# Designing a minibinder for an SDR family oxidoreductase

A methionine juts from a helix at the center of this site, its flexible, nonpolar side chain lying between a leucine and a valine, close to the edge of a β-strand. The target is an SDR family NAD(P)-dependent oxidoreductase from Pseudomonadota, and the sequence shown may be only part of the protein.

Target: MNDTANKIIAAGRVAVITGAAKGLGAAMARRVAAEGMRLALFDNDEDALKAFASTLTVDHVVVVGDVSNASDLQRLRDEKR

Starting minibinder, 65 residues: METLKLIFGDREIYIEPGKDEDGDYYFKIRDEEGLHPQFEIYFESEEELEEVKEFLKEVIKEYLQ

Modelled complex:
């Protein structure tokens, strides 16, 4: 199939977003979800992250961690799919 | 790959492209106030990078307005 108009912001692609539970991160997550992208969501506020994720209709994974912690960011990268 | 600087009133937002150790491309979004979300989308080419930049510009613009 030749789809030269294919967008990277498109169904079936995965977006990995840190700070995803609120603010700009949540706005970005909602916008990419509206395009049909799958999401890997990362935030240190577990309750807020899970509450936000429950509003999404696309496939997603939730990773709770701290962006200041390099191991947590590496775990997020390992969960990307 | 070039860092984009966006100015919204007195706020400066930077969209910094990068490449991770696995060879996947990503963007970091930074501002002058400190903490900022990081946004990673996995793509294979610089054409896809430009598409993501435009998408992020629009999302940030809408969010700050």
């Amino acid at each position: 199939m030749n789809d030269t108009a294919n967008k990277i912001i498109a169904a079936g692609r995965v977006a990995v977003i840190t700070g995803a539970a609120k603010g700009l991160g949540a706005a970005m997550a909602r916008r990419v979800a509206a395009e049909g992208m799958r999401l890997a969501l990362f935030d240190n506020d577990e309750d807020a992250l899970k509450a936000f994720a429950s509003t999404l209709t696309v496939d997603h994974v939730v990773v709770v961690g701290d962006v200041s912690n390099a191991s947590d960011l590496q775990r997020l990268r390992d969960e990307k799919r | 790959m070039e860092t984009l600087k966006l100015i919204f009133g007195d706020r400066e937002i930077y969209i910094e492209p990068g490449k991770d150790e696995d060879g996947d491309y990503y963007f970091k979004i930074r501002d002058e106030e400190g903490l900022h979300p990081q946004f990673e989308i996995y793509f294979e080419s610089e054409e896809e990078l430009e598409e993501v930049k435009e998408f992020l510009k629009e999302v940030i613009k809408e969010y700050l307005q």

Every verdict on binding comes from a prediction, and the structures too are computed rather than measured.

At the start, the binder's fourth strand pairs with the target's Val16 and Thr18, while its helix lies across the target's Ile8, Leu24, Met28 and Arg31. Each step mutates the working design, meaning the best binder so far, and is compared with it.

## The paired strands and neighboring helices

Step 1 combines P37V, E40Q and E51P, which together are predicted to be advantageous. On the binder's strand, Val37 keeps the target's Met28 and trades Leu24 for Gly25, while Gln40 drops a charge but keeps the backbone hydrogen bond to the target's Val16. In the binder's helix, Glu51 touched the target's Lys7 and Ile8; the compact ring of Pro51 sits against Thr4, Ala5 and Ile8. This step cannot divide the credit, and all three mutations enter the working design.

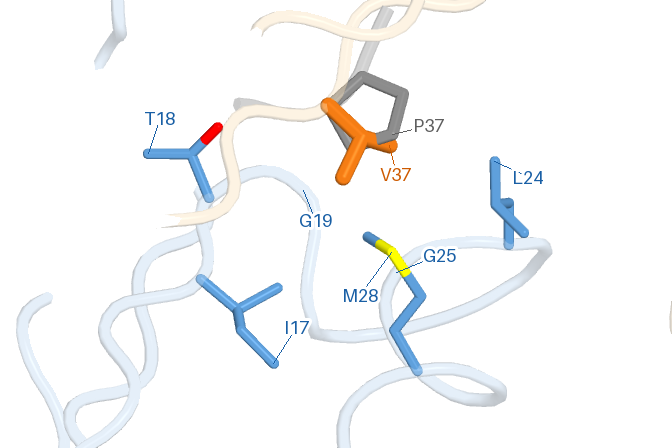
P37V near the target's Leu24, Gly25 and Met28, with the old side chain gray, the new one orange and target residues blue. Each close-up shows one of several predicted models, with close polar atoms joined by dashes; the text goes by what most predictions agree on, which may be fewer bonds.

Step 2 makes Q38I and V59F, and the pair is predicted to be helpful. The binder's Ile38 preserves the backbone hydrogen bonds to the target's Thr18, and its branched side chain is a natural fit for a strand. Val59 reached the target's Met28 and Arg31, whereas Phe59 also covers Leu24 and Ala27. That wider nonpolar footprint is a plausible source of the gain, though neither mutation is tested alone. Both are carried forward.

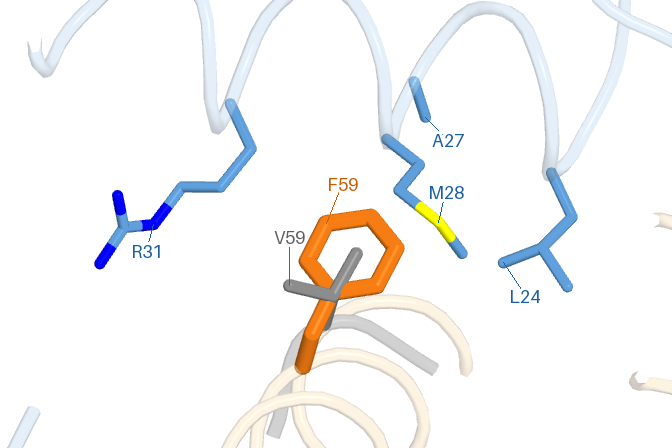
V59F beside the target's Leu24, Ala27, Met28 and Arg31.

In step 3, Q40L, P51L and I60F are jointly predicted to be damaging. The binder's Leu40 adds side-chain contact with the target's Val16, and Phe60 meets the target's Leu24, which Ile60 only grazed. Leu51, however, keeps only Ile8 of proline's target partners. The added nonpolar surface may not make up for that loss, and the working design stands.

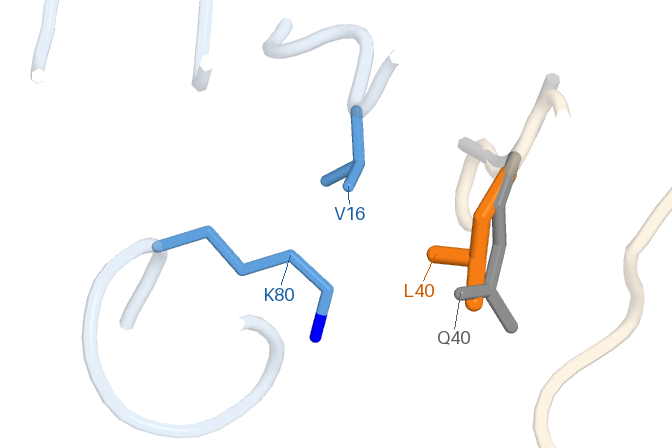
Q40L with the target's Val16 and Lys80.

## The target's N-terminal helix and strand edge

Step 4 tries P51E alone, restoring the starting residue, and is predicted to be harmful. The binder's Glu51 leaves the target's Thr4 and Ala5 and hardly reaches Ile8. A small, rigid ring probably suits this shallow surface better than a long, charged chain. Proline stays, now with evidence of its own.

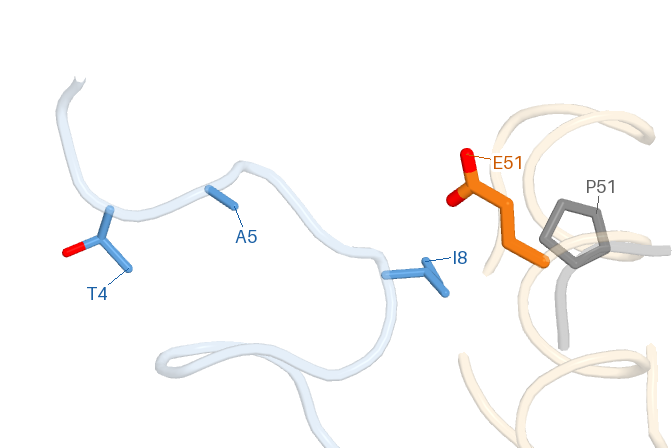
P51E beside the target's Thr4, Ala5 and Ile8.

Step 5, with D24K, Q40I and P51E, is predicted to be damaging. The binder's Asp24 had no persistent partner, and Lys24 places a positive charge near the target's positive Arg77. Ile40 adds contact with the target's Val16 and Leu73, but Glu51 again gives up Thr4 and Ala5. Since P51E is unfavorable by itself, the effect of the other two is uncertain. None is kept.

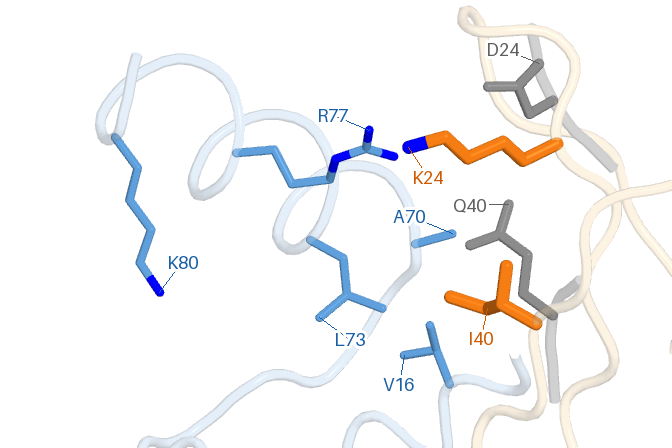
Q40I and D24K near the target's Val16, Leu73, Arg77 and Lys80.

For step 6, Q40E, the prediction is strongly harmful. The binder settles in a different position, with residue 40 bonding to the backbone of the target's Thr18 instead of Val16, and the binder's Ile29 and Leu35 both leave the target's Leu24. The strands appear to have slipped out of register. Glu40 did pair with Val16 in the starting design, so the effect seems to depend on the surrounding sequence. Gln40 remains.

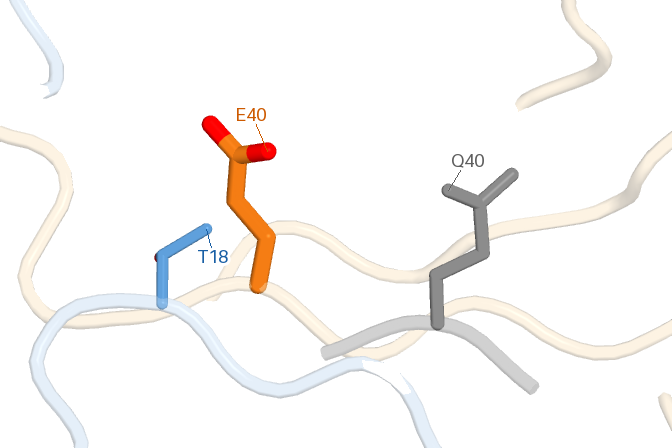
Q40E and the target's Thr18, with the earlier binder superimposed on the new pose.

## The rim of the interface

Step 7 introduces D20N, Y42R and Y63F, which as a set are predicted to be tolerated. The binder's residue 20 only brushes the target's Arg77 in either form, and Arg42 keeps the hydrogen bond to the target's Arg13 that involves the backbone. Phe63 covers the target's Gly23, Leu24 and Ala27 as tyrosine did, but lacks the hydroxyl that bonded to the Leu24 backbone. The ring may matter more than that bond. With no clear gain, the working design is unchanged.

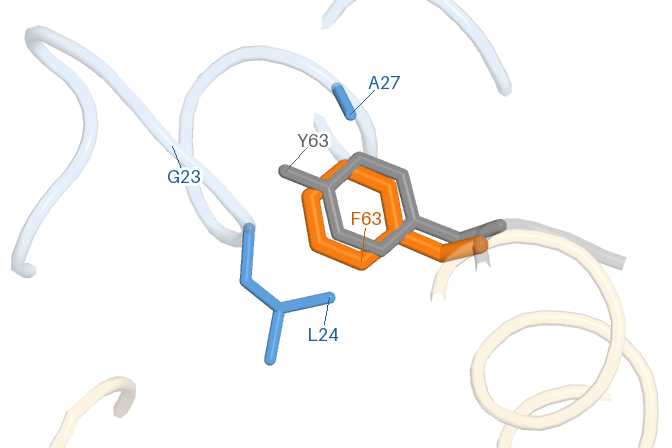
Y63F against the target's Gly23, Leu24 and Ala27.

E44D, in step 8, is predicted to be harmless, with no real gain either. Glu44, in a binder loop, rested against the target's Arg13, which the shorter aspartate scarcely reaches. That contact probably contributes little, and the mutation is not adopted.

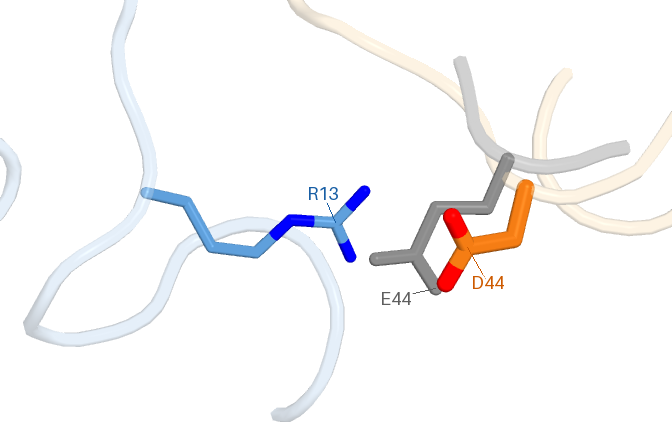
E44D next to the target's Arg13.

## The nonpolar face and its borders

Step 9 makes F39I and is predicted to be damaging. From the binder's strand, Phe39 spans the target's strand, at Ala15 and Ile17, and its helix, at Met28 and Val32. Isoleucine retains only Ile17 and Met28. It is also nonpolar, so the likely shortfall is in size and shape. Phenylalanine stays.

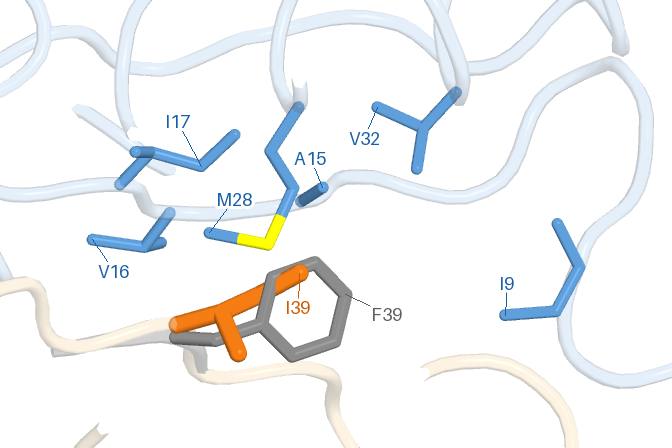
F39I among the target's Ala15, Ile17, Met28 and Val32.

Step 10 pairs L35F with P51I, a combination predicted to be harmful. The binder's Phe35 touches the target's Leu24 just as leucine did, while Ile51 holds Ile8 but loses Thr4 and Ala5. The salt bridge from the binder's Glu48 to the target's Arg13 also disappears. The loss at position 51 echoes those with leucine and glutamate, although L35F may share the blame. Both are discarded.

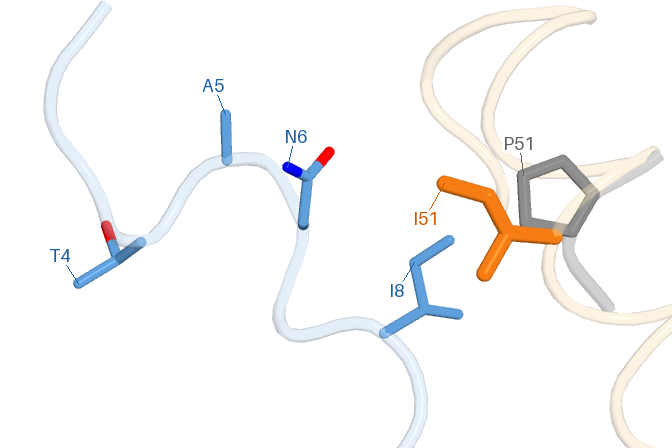
P51I with the target's Thr4, Ala5 and Ile8.

In step 11, F55L is predicted to be damaging. Phe55, on the binder's helix, links the target's Met1 and Ile9 with Arg31 and Val32. Leu55 touches only Ala5 and Ile9, suggesting that the smaller side chain cannot reach both regions at once. The working design keeps its ring.

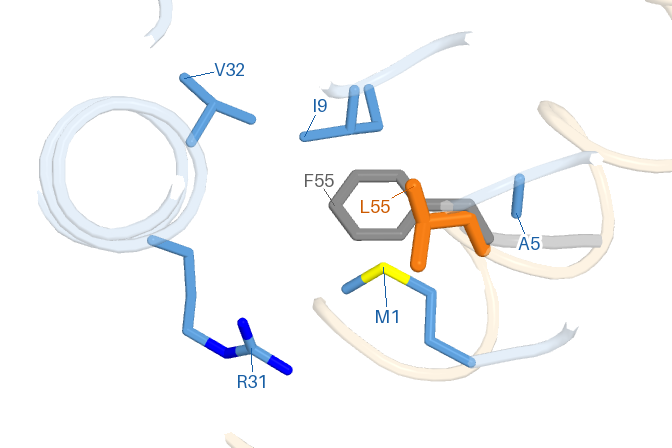
F55L between the target's Met1, Ala5, Ile9, Arg31 and Val32.

Step 12 applies F43L, and the change is predicted to be advantageous. This binder loop position makes little contact: phenylalanine skims the target's Arg13, and leucine skims Ile8 and Arg13. Nearby, the binder's Ile41 trades the target's Ala15 for Met37, and Tyr42 gains the target's Val14. The smaller residue may let the loop settle differently, but its own contacts do not explain the gain. Leu43 joins the working design.

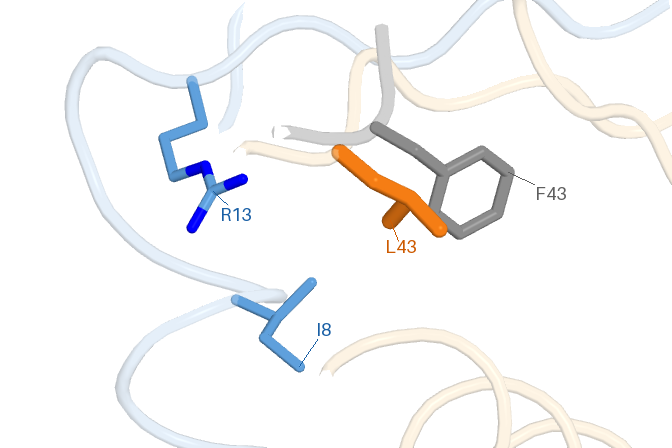
F43L near the target's Ile8 and Arg13.

L56Y, in step 13, is predicted to be severely damaging. Both residues touch the target's Met28 from the binder's helix. The binder's Tyr63 loses the target's Gly23, while its Asp22 and Asp24 gain salt bridges to the target's Lys80. These changes hardly explain so large a drop; perhaps a bulkier, partly polar side chain fits poorly in a space suited to leucine. Leu56 is retained.

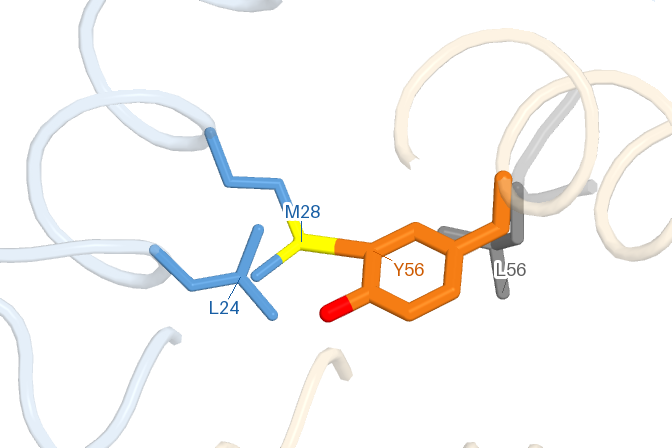
L56Y beside the target's Leu24 and Met28.

Step 14 combines E21T and F55L, with a predicted effect that is very harmful. Thr21, in a binder loop, gives up glutamate's salt bridge to the target's Arg77. Leu55 now lies against the target's Met28, Arg31 and Glu35 and leaves Met1 and Ile9, so it again fails to span both regions. The binder moves, breaking the backbone pairing of its Ile38 with the target's Thr18. F55L was already unfavorable in an earlier working design, so the cost of E21T is unclear. Neither is kept.

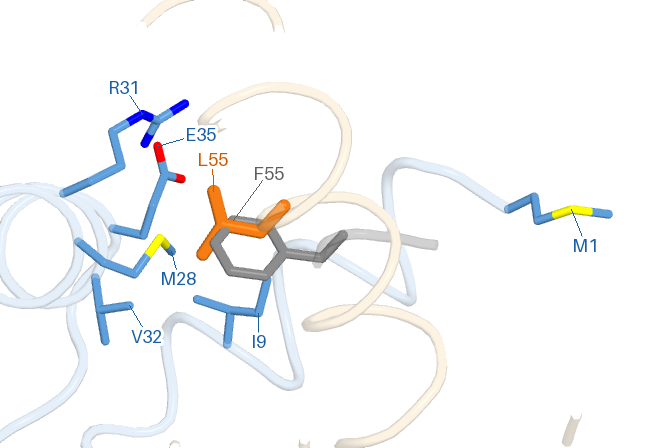
F55L with the target's Met1, Ile9, Met28, Arg31, Val32 and Glu35.

Step 15 trims a side chain with I41V, which is predicted to be helpful. Just past the binder's strand, Ile41 touched the target's Ile8 and Met37; Val41 touches Ile8, Ile9 and Ala15. The binder's Phe39 also gains the target's Ile9, and its Ile29 gains Met28, although its Tyr42 loses the hydrogen bond to Arg13. Removing one carbon may let the nonpolar surfaces close up. Val41 is carried forward.

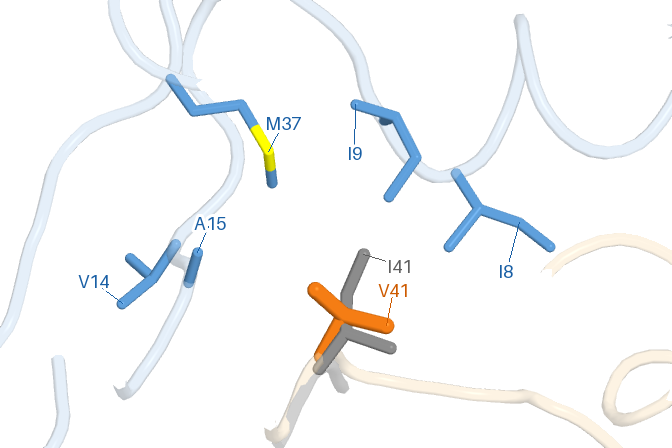
I41V among the target's Ile8, Ile9, Ala15 and Met37.

## Along the binder's helix

Step 16 brings P51A and L56E, together predicted to be highly damaging. The binder's Pro51 had rested on the target's Thr4 and Ala5, with a backbone hydrogen bond to Asn2, and Leu56 on Met28. The variant cannot be placed reliably, so its contacts are unknown. Losing the ring and putting a charge against methionine could each contribute. The working design stands.

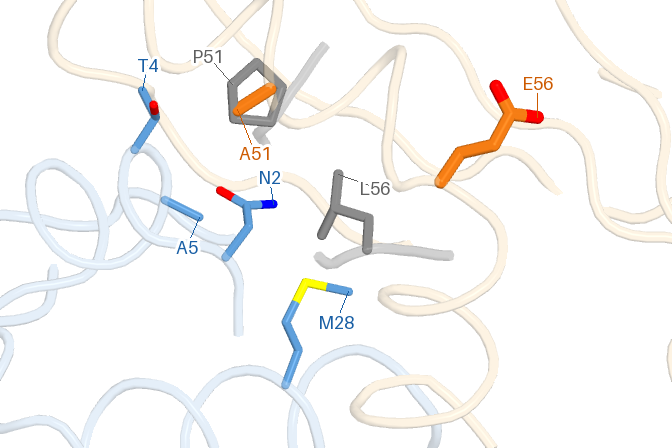
P51A and L56E superimposed on the earlier design's pose, with the target's Asn2, Thr4, Ala5 and Met28.

In step 17, L56R and Y63V are predicted to be strongly harmful as a pair. No dependable binding arrangement emerges for this variant. Arginine would put a long, charged chain where the binder's Leu56 met the target's Met28, and valine is probably too small to replace Tyr63 over the target's Gly23, Leu24 and Ala27. The two effects cannot be separated, and neither mutation is adopted.

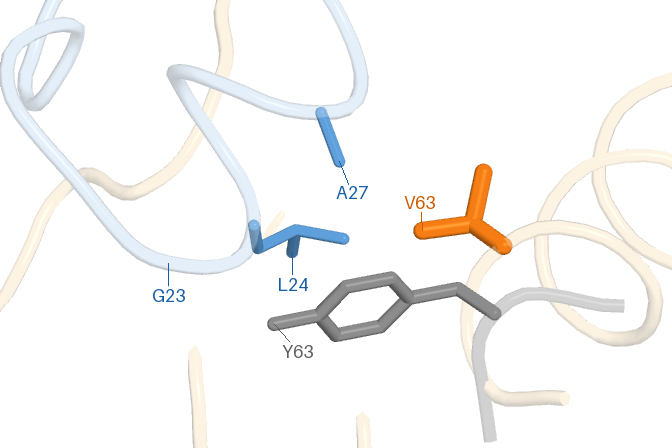
Y63V superimposed on the earlier design's pose, with the target's Gly23, Leu24 and Ala27.

## What the target wants

The best design overall is the one from step 15. It carries P37V, Q38I, E40Q, I41V, F43L, E51P and V59F, and is predicted to bind far better than the start, with a confidently modelled interface.

Final minibinder: METLKLIFGDREIYIEPGKDEDGDYYFKIRDEEGLHVIFQVYLESEEELEPVKEFLKEFIKEYLQ

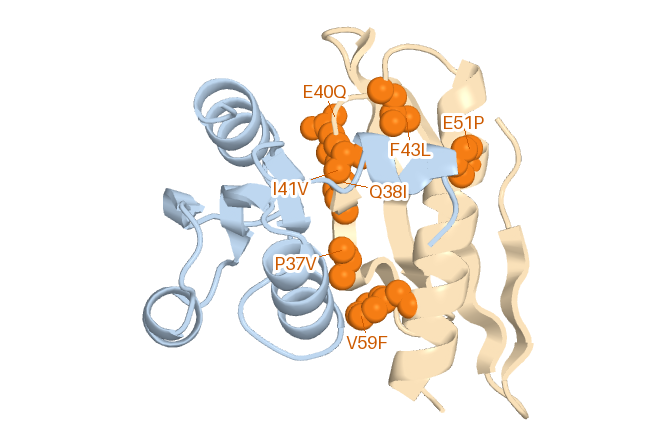
The whole final complex, with the target pale blue, the binder pale orange and side chains that differ from the start as orange spheres.

The predictions favor a binder strand that pairs with the target's Thr18 and Val16 through positions 38 and 40, with neutral glutamine at 40. Beside it, they favor broad nonpolar cover of the helix around the target's Met28. The binder's Phe39 and Phe55 bridge separate parts of the target and do better than smaller aliphatic residues, while leucine suits position 56. Phe59 and an aromatic ring at 63 extend the cover, though neither is tested alone.

Near the target's Ile8, compact binder residues are preferred: proline at 51, valine at 41 and leucine at 43. Acidic residues at binder positions 21, 22 and 24 complement the target's Arg77 and Lys80, but their individual value is unresolved.

The changes the predictions disfavor are glutamate at 40, replacing Pro51, shrinking the rings at 39 or 55, and tyrosine at 56. Charged residues at 56 also look risky, although they appear only alongside other mutations.